The binder covered a surface of an acyl carrier protein where helices and loops came together, offering aliphatic and aromatic side chains mixed with serines and asparagines, along with acidic residues in the loops. The binder was an antibody Fv. Every effect on binding described here was computed by assessing the interface of a predicted structure, and neither structures nor outcomes were measured.

Target sequence: MTPQAEHHLTRDHIFTVMQAQLKKLADSYETIPEEIHWSDSIMTDLGFDSITVVELCCAVEEALQIKELPLNQWLNEQSEKDGERYTIASFVDLVLSANAPH

Starting Fv: VH: QVQLVQSGAEVKKPGSSVKVSCKASGGTFSLLEFSWVRQAPGQGLEWMGWISILMRATNYAQKFQGRVIITADESSNTAYMELNSLKSEDTAVYYCAKHAGSELGLTPGKKVGGLDIWGQGTMVTVSS VL: DIVLTQTPLSLPVSLGDQASISCRSSQSLVNRRGTNSLHWYLQKPGQSPKLLIYKVSNRASGVPDRFSGSGSGTDFTLKISRVEAEDLGVYFCSQDLKYMTVTFGAGTKLELK

Modelled complex:
Amino acid sequence: MTPQAEHHLTRDHIFTVMQAQLKKLADSYETIPEEIHWSDSIMTDLGFDSITVVELCCAVEEALQIKELPLNQWLNEQSEKDGERYTIASFVDLVLSANAPH
Amino acid sequence: QVQLVQSGAEVKKPGSSVKVSCKASGGTFSLLEFSWVRQAPGQGLEWMGWISILMRATNYAQKFQGRVIITADESSNTAYMELNSLKSEDTAVYYCAKHAGSELGLTPGKKVGGLDIWGQGTMVTVSS
Amino acid sequence: DIVLTQTPLSLPVSLGDQASISCRSSQSLVNRRGTNSLHWYLQKPGQSPKLLIYKVSNRASGVPDRFSGSGSGTDFTLKISRVEAEDLGVYFCSQDLKYMTVTFGAGTKLELK
Repeated sequence: MTPQAEHHLTRDHIFTVMQAQLKKLADSYETIPEEIHWSDSIMTDLGFDSITVVELCCAVEEALQIKELPLNQWLNEQSEKDGERYTIASFVDLVLSANAPH
Repeated sequence: QVQLVQSGAEVKKPGSSVKVSCKASGGTFSLLEFSWVRQAPGQGLEWMGWISILMRATNYAQKFQGRVIITADESSNTAYMELNSLKSEDTAVYYCAKHAGSELGLTPGKKVGGLDIWGQGTMVTVSS
Repeated sequence: DIVLTQTPLSLPVSLGDQASISCRSSQSLVNRRGTNSLHWYLQKPGQSPKLLIYKVSNRASGVPDRFSGSGSGTDFTLKISRVEAEDLGVYFCSQDLKYMTVTFGAGTKLELK
């Protein structure tokens, strides 16, 4: 069926990595709350500017050893939402879906 | 080096709208973030709103909420500010300004503060 | 909303004088990491504003060392050790503590006596 079963990342593992990367970036940016939650918006709750979003993407790619996240597709999808958008959960789901075996 | 060039002066009647353009050159447009700031004759600086090109997000000062629309066109590297339902009190010079840190590239991940690059300003006169 | 109050609103000087401009915030500008989101701009007559000092005390590129900024929390000061003719104009403080939002002080006009 799908060969991706051999190299799966879990949502919890991706979240843990993302928390580590967000804390590293927070040392440079001054706006990150002490607790980071699934429902936090990278934009409105964490206050990341455009460069920091790109840096987070790159840091997550490097930490999880994945080649390229479809960041532009995710940005387009998130920009069209009316409710909560740019959430940690949505970024984790991007990473999960993009990490399918080739 | 980022440079910001704004559209020319405009004379408008009360009740009409104005759309000011701000063309950016240098840097990577999608990583830029802008504010629009106005200055009435003899007065101080008044922040109107902000845009992130990458995140396609805006935030407006409460005073202008419902009247101001800030947009961008990546194909022309141009940001826009539209102000509707003009009144004589809207007579001012309108500036676009780039938030520092975006496009600085000096130390990726470090935030310089403030508005480091400003357009030349666009005079909008509202009179009957 | 964060309000910035500048004093004085007008500061007459002679060239060579030291000048001091105050900016007071209605709430603390210290973020969680101990840095302050307070900036200074100079607007010379007929020109756009220019960033002078960012994050309280960091001079922007090309700003002479006679300009210095200090302060923390709610009280901030811009000093010019020896005023030169090119320093004349209006000085604004601003804050951007919350991402996506900016406010300005009313300005201080530095002018010759």

Binder residues carry H: for the heavy chain or L: for the light chain, and residues without a prefix belong to the target. Numbering runs sequentially along each chain and follows no antibody scheme.

At the start, CDR-H2 lay against the helical part of the site. H:Leu54 touched Ser50, Val54 and Leu75, H:Met55 rested on Met43, Val53 and Tyr86, and H:Arg56 hydrogen-bonded to Asn76. H:Glu33 and H:Ser52 both made hydrogen bonds to Ser50. The light chain covered the loop bearing Glu30 and Pro33, while H:Leu31 met Ile51 and L:Tyr99 met Met43 and Asp49.

The first design carried H:M55F in CDR-H2, and predicted binding was stronger. The phenylalanine kept the methionine's packing and its backbone hydrogen bond to Tyr86, and also reached Phe48 and Asp49. Elsewhere, H:Leu104 came against Val54. A broad, rigid ring probably filled this largely hydrophobic site better than a thin, flexible chain. This became the working design.

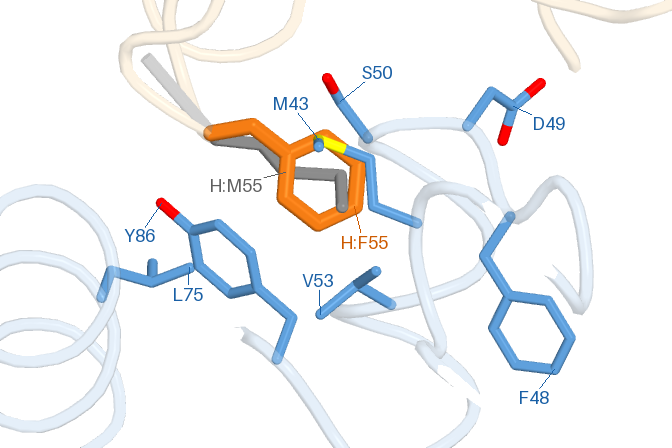
H:M55F among Met43, Phe48, Asp49, Val53 and Tyr86, with the old side chain in gray, the new one in orange and target residues in blue. Throughout, dashed lines are the polar contacts of just the one model drawn; the description keeps to bonds found in a majority of the models.

With H:L54D/L:R33G, predicted affinity decreased sharply. In the working design, H:Leu54 lay against Ser50, Val53 and Leu75, and L:Arg33 of CDR-L1 against Glu30. The variant could not be placed reliably on the target, so its contacts were unknown. Burying a carboxylate beside hydrophobic residues is costly, but removing the arginine could also have contributed. Neither replacement was kept.

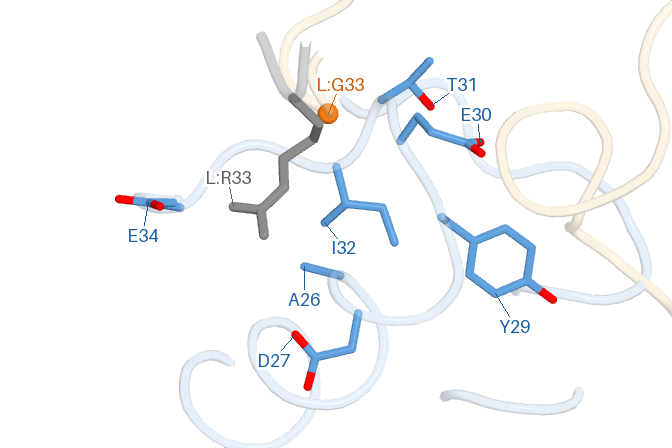
L:R33G near Tyr29, Glu30 and Glu34, with the variant laid onto the earlier design's pose.

Predicted affinity increased with H:L54F/H:G105N. H:Phe54 retained the leucine's partners and extended to Val54 and Leu71. H:Leu31 gained a backbone hydrogen bond to Ser50 as H:Glu33 lost its bonds to that residue. In CDR-H3, H:Gly105 had only grazed Glu55, and the asparagine only grazed Tyr29. The ring's wider packing seemed the likelier cause, although the two changes were not separated. Both entered the working design.

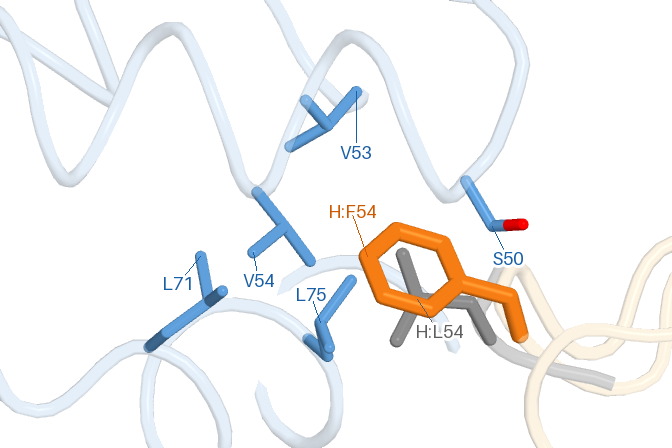
H:L54F beside Ser50, Val53, Val54, Leu71 and Leu75.

H:R56Y, also in CDR-H2, was predicted to be harmful. Like the arginine, the tyrosine hydrogen-bonded to Asn76 and leaned on Ser79, and H:Leu104 picked up Ile51, so the contacts did not explain the decline. Arginine's charge or flexible reach may have mattered, and it stayed.

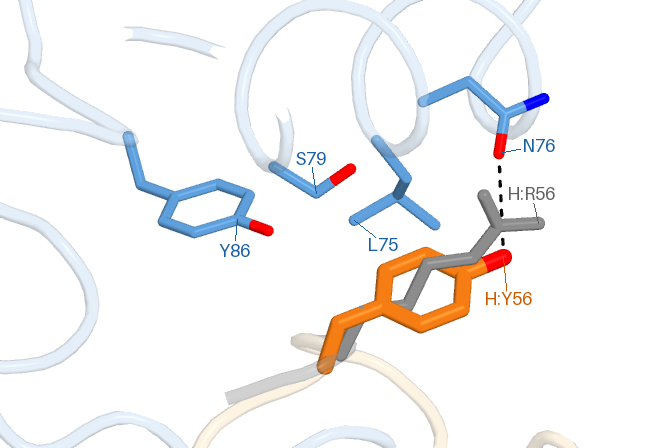
H:R56Y with Leu75, Asn76, Ser79 and Tyr86.

L:R32L left predicted binding about the same. This CDR-L1 arginine had rested on Pro33, which the leucine merely brushed, while H:Leu104 again met Ile51. The contact with the proline appeared to be worth little, and the working design was unchanged.

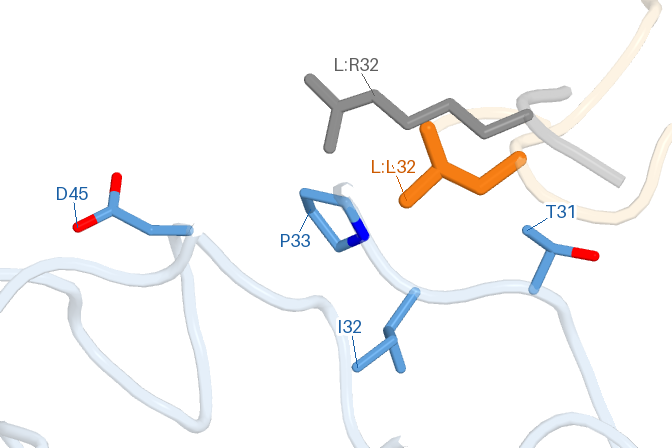
L:R32L near Thr31, Ile32, Pro33 and Asp45.

The CDR-H3 replacement H:L106I was predicted to be harmless. Neither isomer made a lasting contact with the target, which probably explained the indifference to branching. A backbone hydrogen bond appeared between H:Gly109 and Ser28 without evident benefit, and the isoleucine was not adopted.

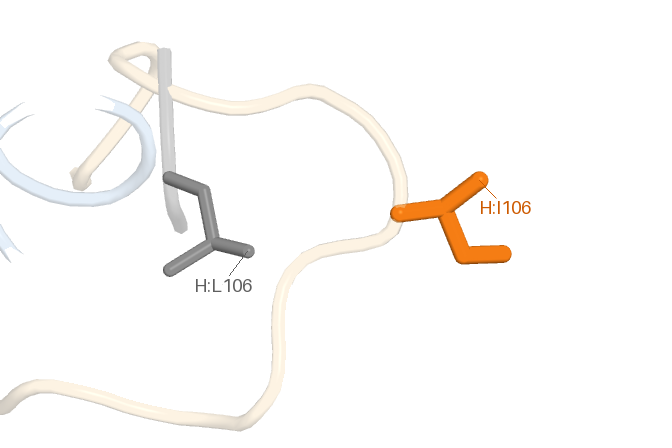
H:L106I with the old binder laid onto the new pose and no target residue close enough to draw.

Predicted binding was weaker with H:K111Y. The CDR-H3 lysine had formed a salt bridge with Asp49, whereas the tyrosine found no stable partner, and H:Phe55 lost touch with Asp49 as well. New contacts from L:Arg33 to Ile32 and from H:Leu104 to Ile51 did not compensate. This suggested that a positive charge opposite Asp49 was useful, and the lysine was retained.

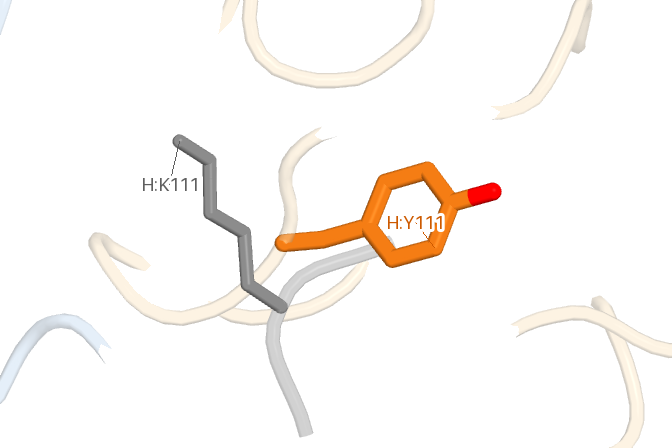
H:K111Y with the old binder laid onto the new pose and no target residue within drawing range.

H:F54I brought a large decrease in predicted affinity. The isoleucine still touched Ser50 and Leu75 but gave up Val53, Val54 and Leu71. The hydrogen bonding at Ser50 also reverted from H:Leu31 to H:Glu33. A shorter, beta-branched side chain apparently could not span the helical patch as the ring had, so hydrophobicity alone seemed insufficient. The working design kept H:Phe54.

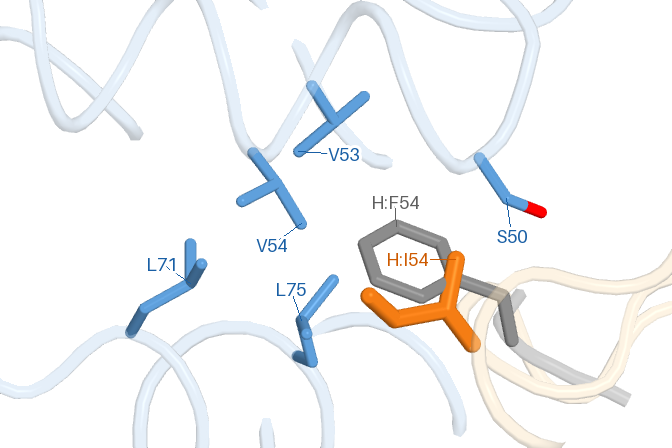
H:F54I against Ser50, Val53, Val54, Leu71 and Leu75.

With H:L104Y, predicted affinity hardly moved. The CDR-H3 leucine had made only glancing contact with Ile51, and the tyrosine settled on nothing, while L:Arg33 slipped off Ala26. An aromatic ring seemed to offer little at this peripheral position, and it was not carried forward.

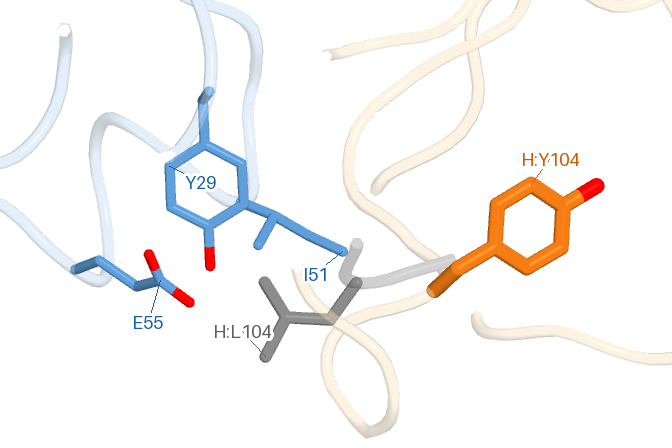
H:L104Y near Tyr29, Ile51 and Glu55.

The design with H:F54V/H:T107K had far weaker predicted binding. H:Phe54 had covered the patch around Val53 and Leu71, whereas H:Thr107 in CDR-H3 had no regular partner. No trustworthy arrangement of the variant complex emerged. Shrinking the ring to valine was the likelier fault, given the isoleucine result, but an effect of the added lysine could not be excluded. Both were dropped.

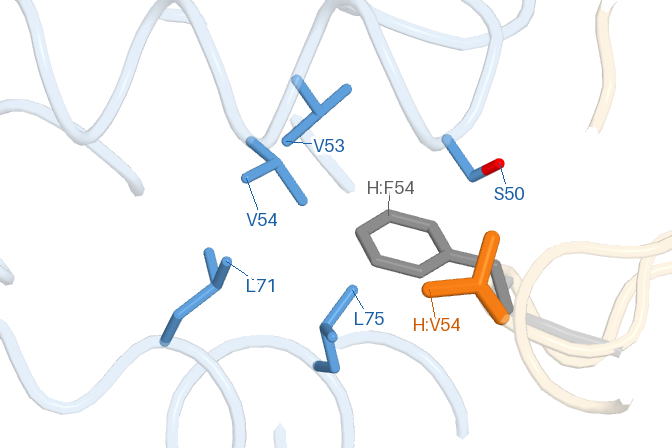
H:F54V beside Ser50, Val53, Val54, Leu71 and Leu75, with the variant laid onto the earlier design's pose.

H:F55W was predicted to be helpful. The tryptophan held on to Met43, Phe48, Val53 and Tyr86, including the backbone hydrogen bond to Tyr86. It let go of Asp49 but reached Ile42, Trp74 and Leu75, and hydrogen-bonded to the backbone of Phe48. An indole offers both a larger nonpolar face and an NH donor, and this pocket seemed able to use both. H:Trp55 joined the working design.

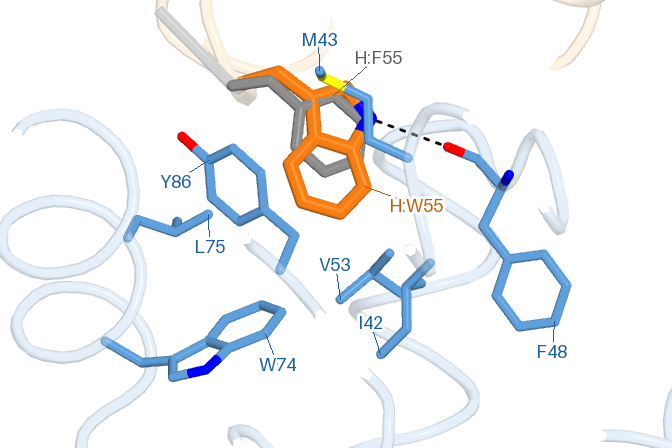
H:F55W among Ile42, Met43, Phe48, Val53, Trp74, Leu75 and Tyr86.

Predicted affinity decreased greatly with H:R56L. By then the arginine hydrogen-bonded to Asn72 and Asn76 and lay along Leu75 and Ser79. The leucine kept only Ser79, and neighbouring H:Ala57 lost Met43. Leucine's side chain cannot form hydrogen bonds, and the tyrosine tried earlier had also fallen short, so the position appeared to prefer a long, charged donor. The arginine remained.

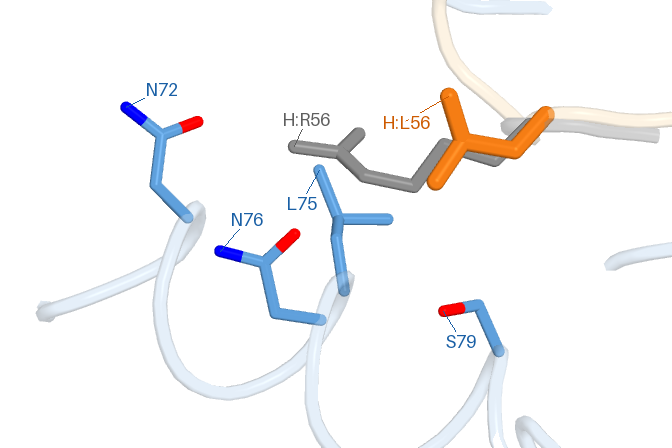
H:R56L with Asn72, Leu75, Asn76 and Ser79.

In CDR-L3, L:Y99S made predicted binding weaker. The tyrosine had lain across Gly47, Phe48 and Asp49 and hydrogen-bonded to the Phe48 backbone. The serine held none of these, presumably because its hydroxyl could not reach the loop. Contacts from H:Ala57 to Met43 and from L:Arg33 to Ala26 also disappeared, and the replacement was discarded.

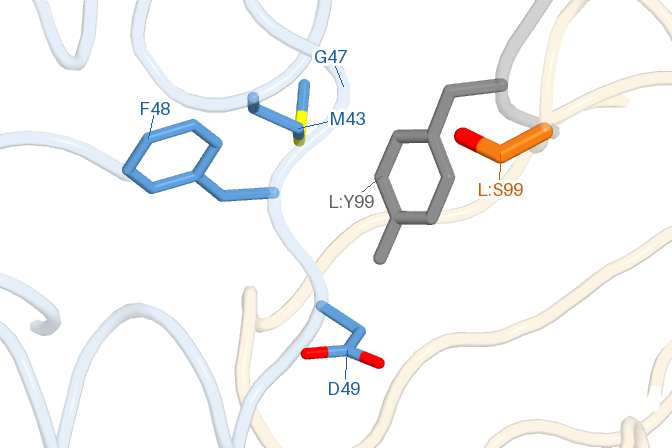
L:Y99S beside Met43, Gly47, Phe48 and Asp49.

H:P108D made no appreciable difference to predicted binding. The CDR-H3 proline had just skimmed Asp27, and the aspartate had no consistent contact. Even on this acidic target the extra negative charge was tolerated, perhaps because it stayed clear of the surface. The proline was left in place.

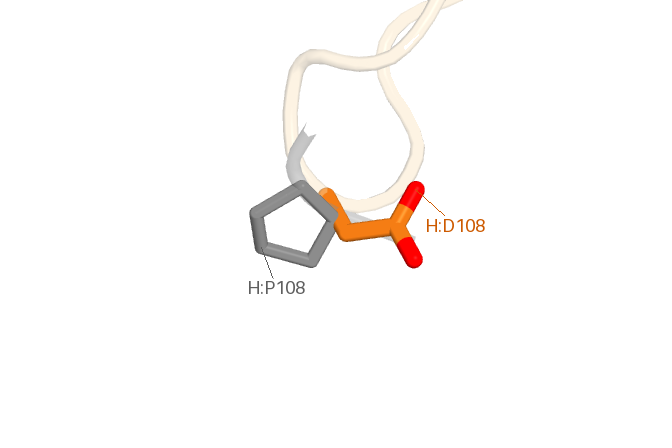
H:P108D with the old binder laid onto the new pose and no target residue near enough to show.

L:K55H, in CDR-L2, was predicted to be neutral. The lysine had formed a salt bridge with Glu30 in the starting design but scarcely reached it in the working design, so there was probably little to lose. The histidine made no persistent contact, L:Arg33 lost Ala26, and the replacement was not taken up.

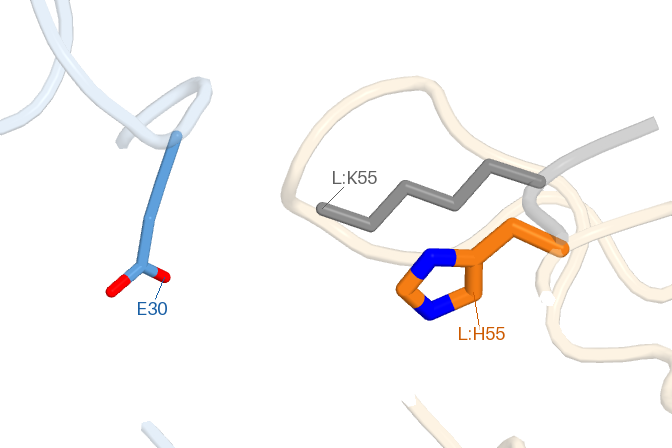
L:K55H near Glu30.

H:F54E/L:R33K was predicted to be very harmful. H:Phe54 had been seated on Ser50, Val53, Leu71 and Leu75, while L:Arg33 had touched Ala26 and Glu30 and formed a salt bridge with Glu34. The variant's position on the target was too uncertain for new contacts to be read. Since lysine preserved the positive charge, suspicion fell mainly on the glutamate at a hydrophobic patch, though neither was tested alone. The pair was rejected.

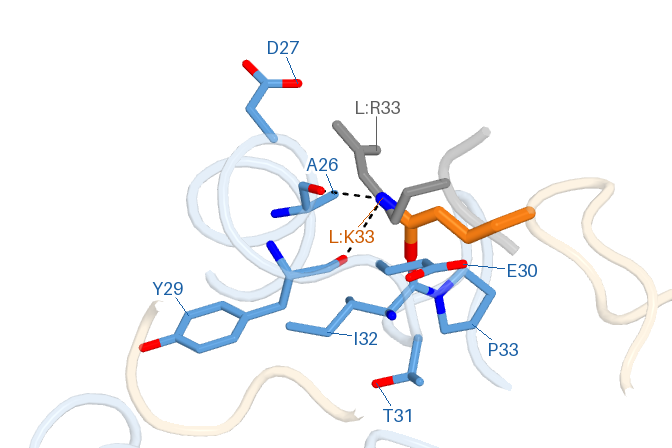
L:R33K near Ala26, Asp27, Tyr29, Glu30 and Pro33.

With H:A100Y in CDR-H3, predicted affinity decreased. Neither alanine nor tyrosine engaged the target steadily, so the effect appeared indirect. The H:Gly109 backbone gained hydrogen bonds to Tyr29 and Glu55, but H:Arg56 lost its bond to Asn72, and L:Tyr99 lost both its packing and its hydrogen bond at Phe48. The added bulk may have shifted the loops at the expense of more useful contacts. The alanine was kept.

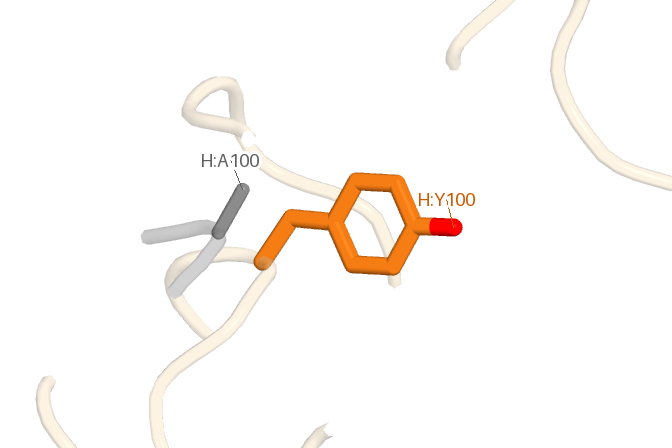
H:A100Y, with no target residue close enough to draw.

The best design overall carried H:L54F/H:M55W/H:G105N. Its predicted binding was far stronger than that of the starting Fv, although confidence in the modelled interface was only moderate.

Final Fv: VH: QVQLVQSGAEVKKPGSSVKVSCKASGGTFSLLEFSWVRQAPGQGLEWMGWISIFWRATNYAQKFQGRVIITADESSNTAYMELNSLKSEDTAVYYCAKHAGSELNLTPGKKVGGLDIWGQGTMVTVSS VL: DIVLTQTPLSLPVSLGDQASISCRSSQSLVNRRGTNSLHWYLQKPGQSPKLLIYKVSNRASGVPDRFSGSGSGTDFTLKISRVEAEDLGVYFCSQDLKYMTVTFGAGTKLELK

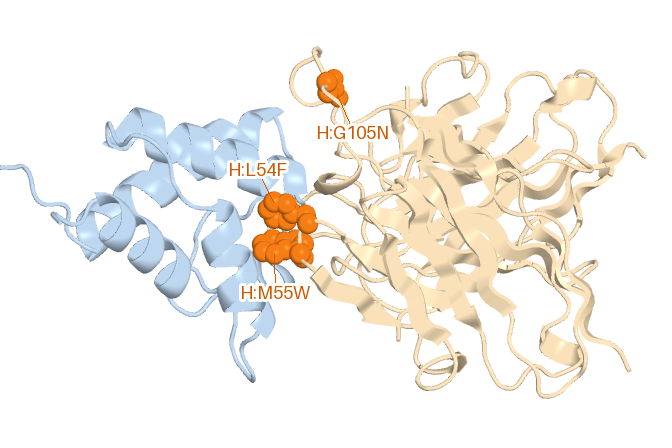
The whole final complex, with the target in pale blue, the binder in pale orange and the side chains that differ from the start as orange spheres.

What the predictions favored on this target centred on three adjacent CDR-H2 positions. At H:54 they favored phenylalanine, spread over Val53, Leu71 and Leu75. At H:55 they favored a large aromatic, with predicted affinity increasing from methionine to phenylalanine to tryptophan in the pocket lined by Met43, Phe48 and Tyr86. At H:56 they favored arginine, able to hydrogen-bond to Asn72 and Asn76. Around that core, they preferred lysine at H:111 opposite Asp49 and tyrosine at L:99 along the loop from Gly47 to Asp49.

The replacements tried at H:104, H:106, H:108, L:32 and L:55 changed little, and the contribution of H:Asn105 remained unresolved. The predictions argued against beta-branched or acidic residues at H:54, though the valine and both acids came only in paired replacements. They also argued against extra bulk at H:100, and against giving up the charge, reach or hydrogen bonding of H:Arg56, H:Lys111 and L:Tyr99.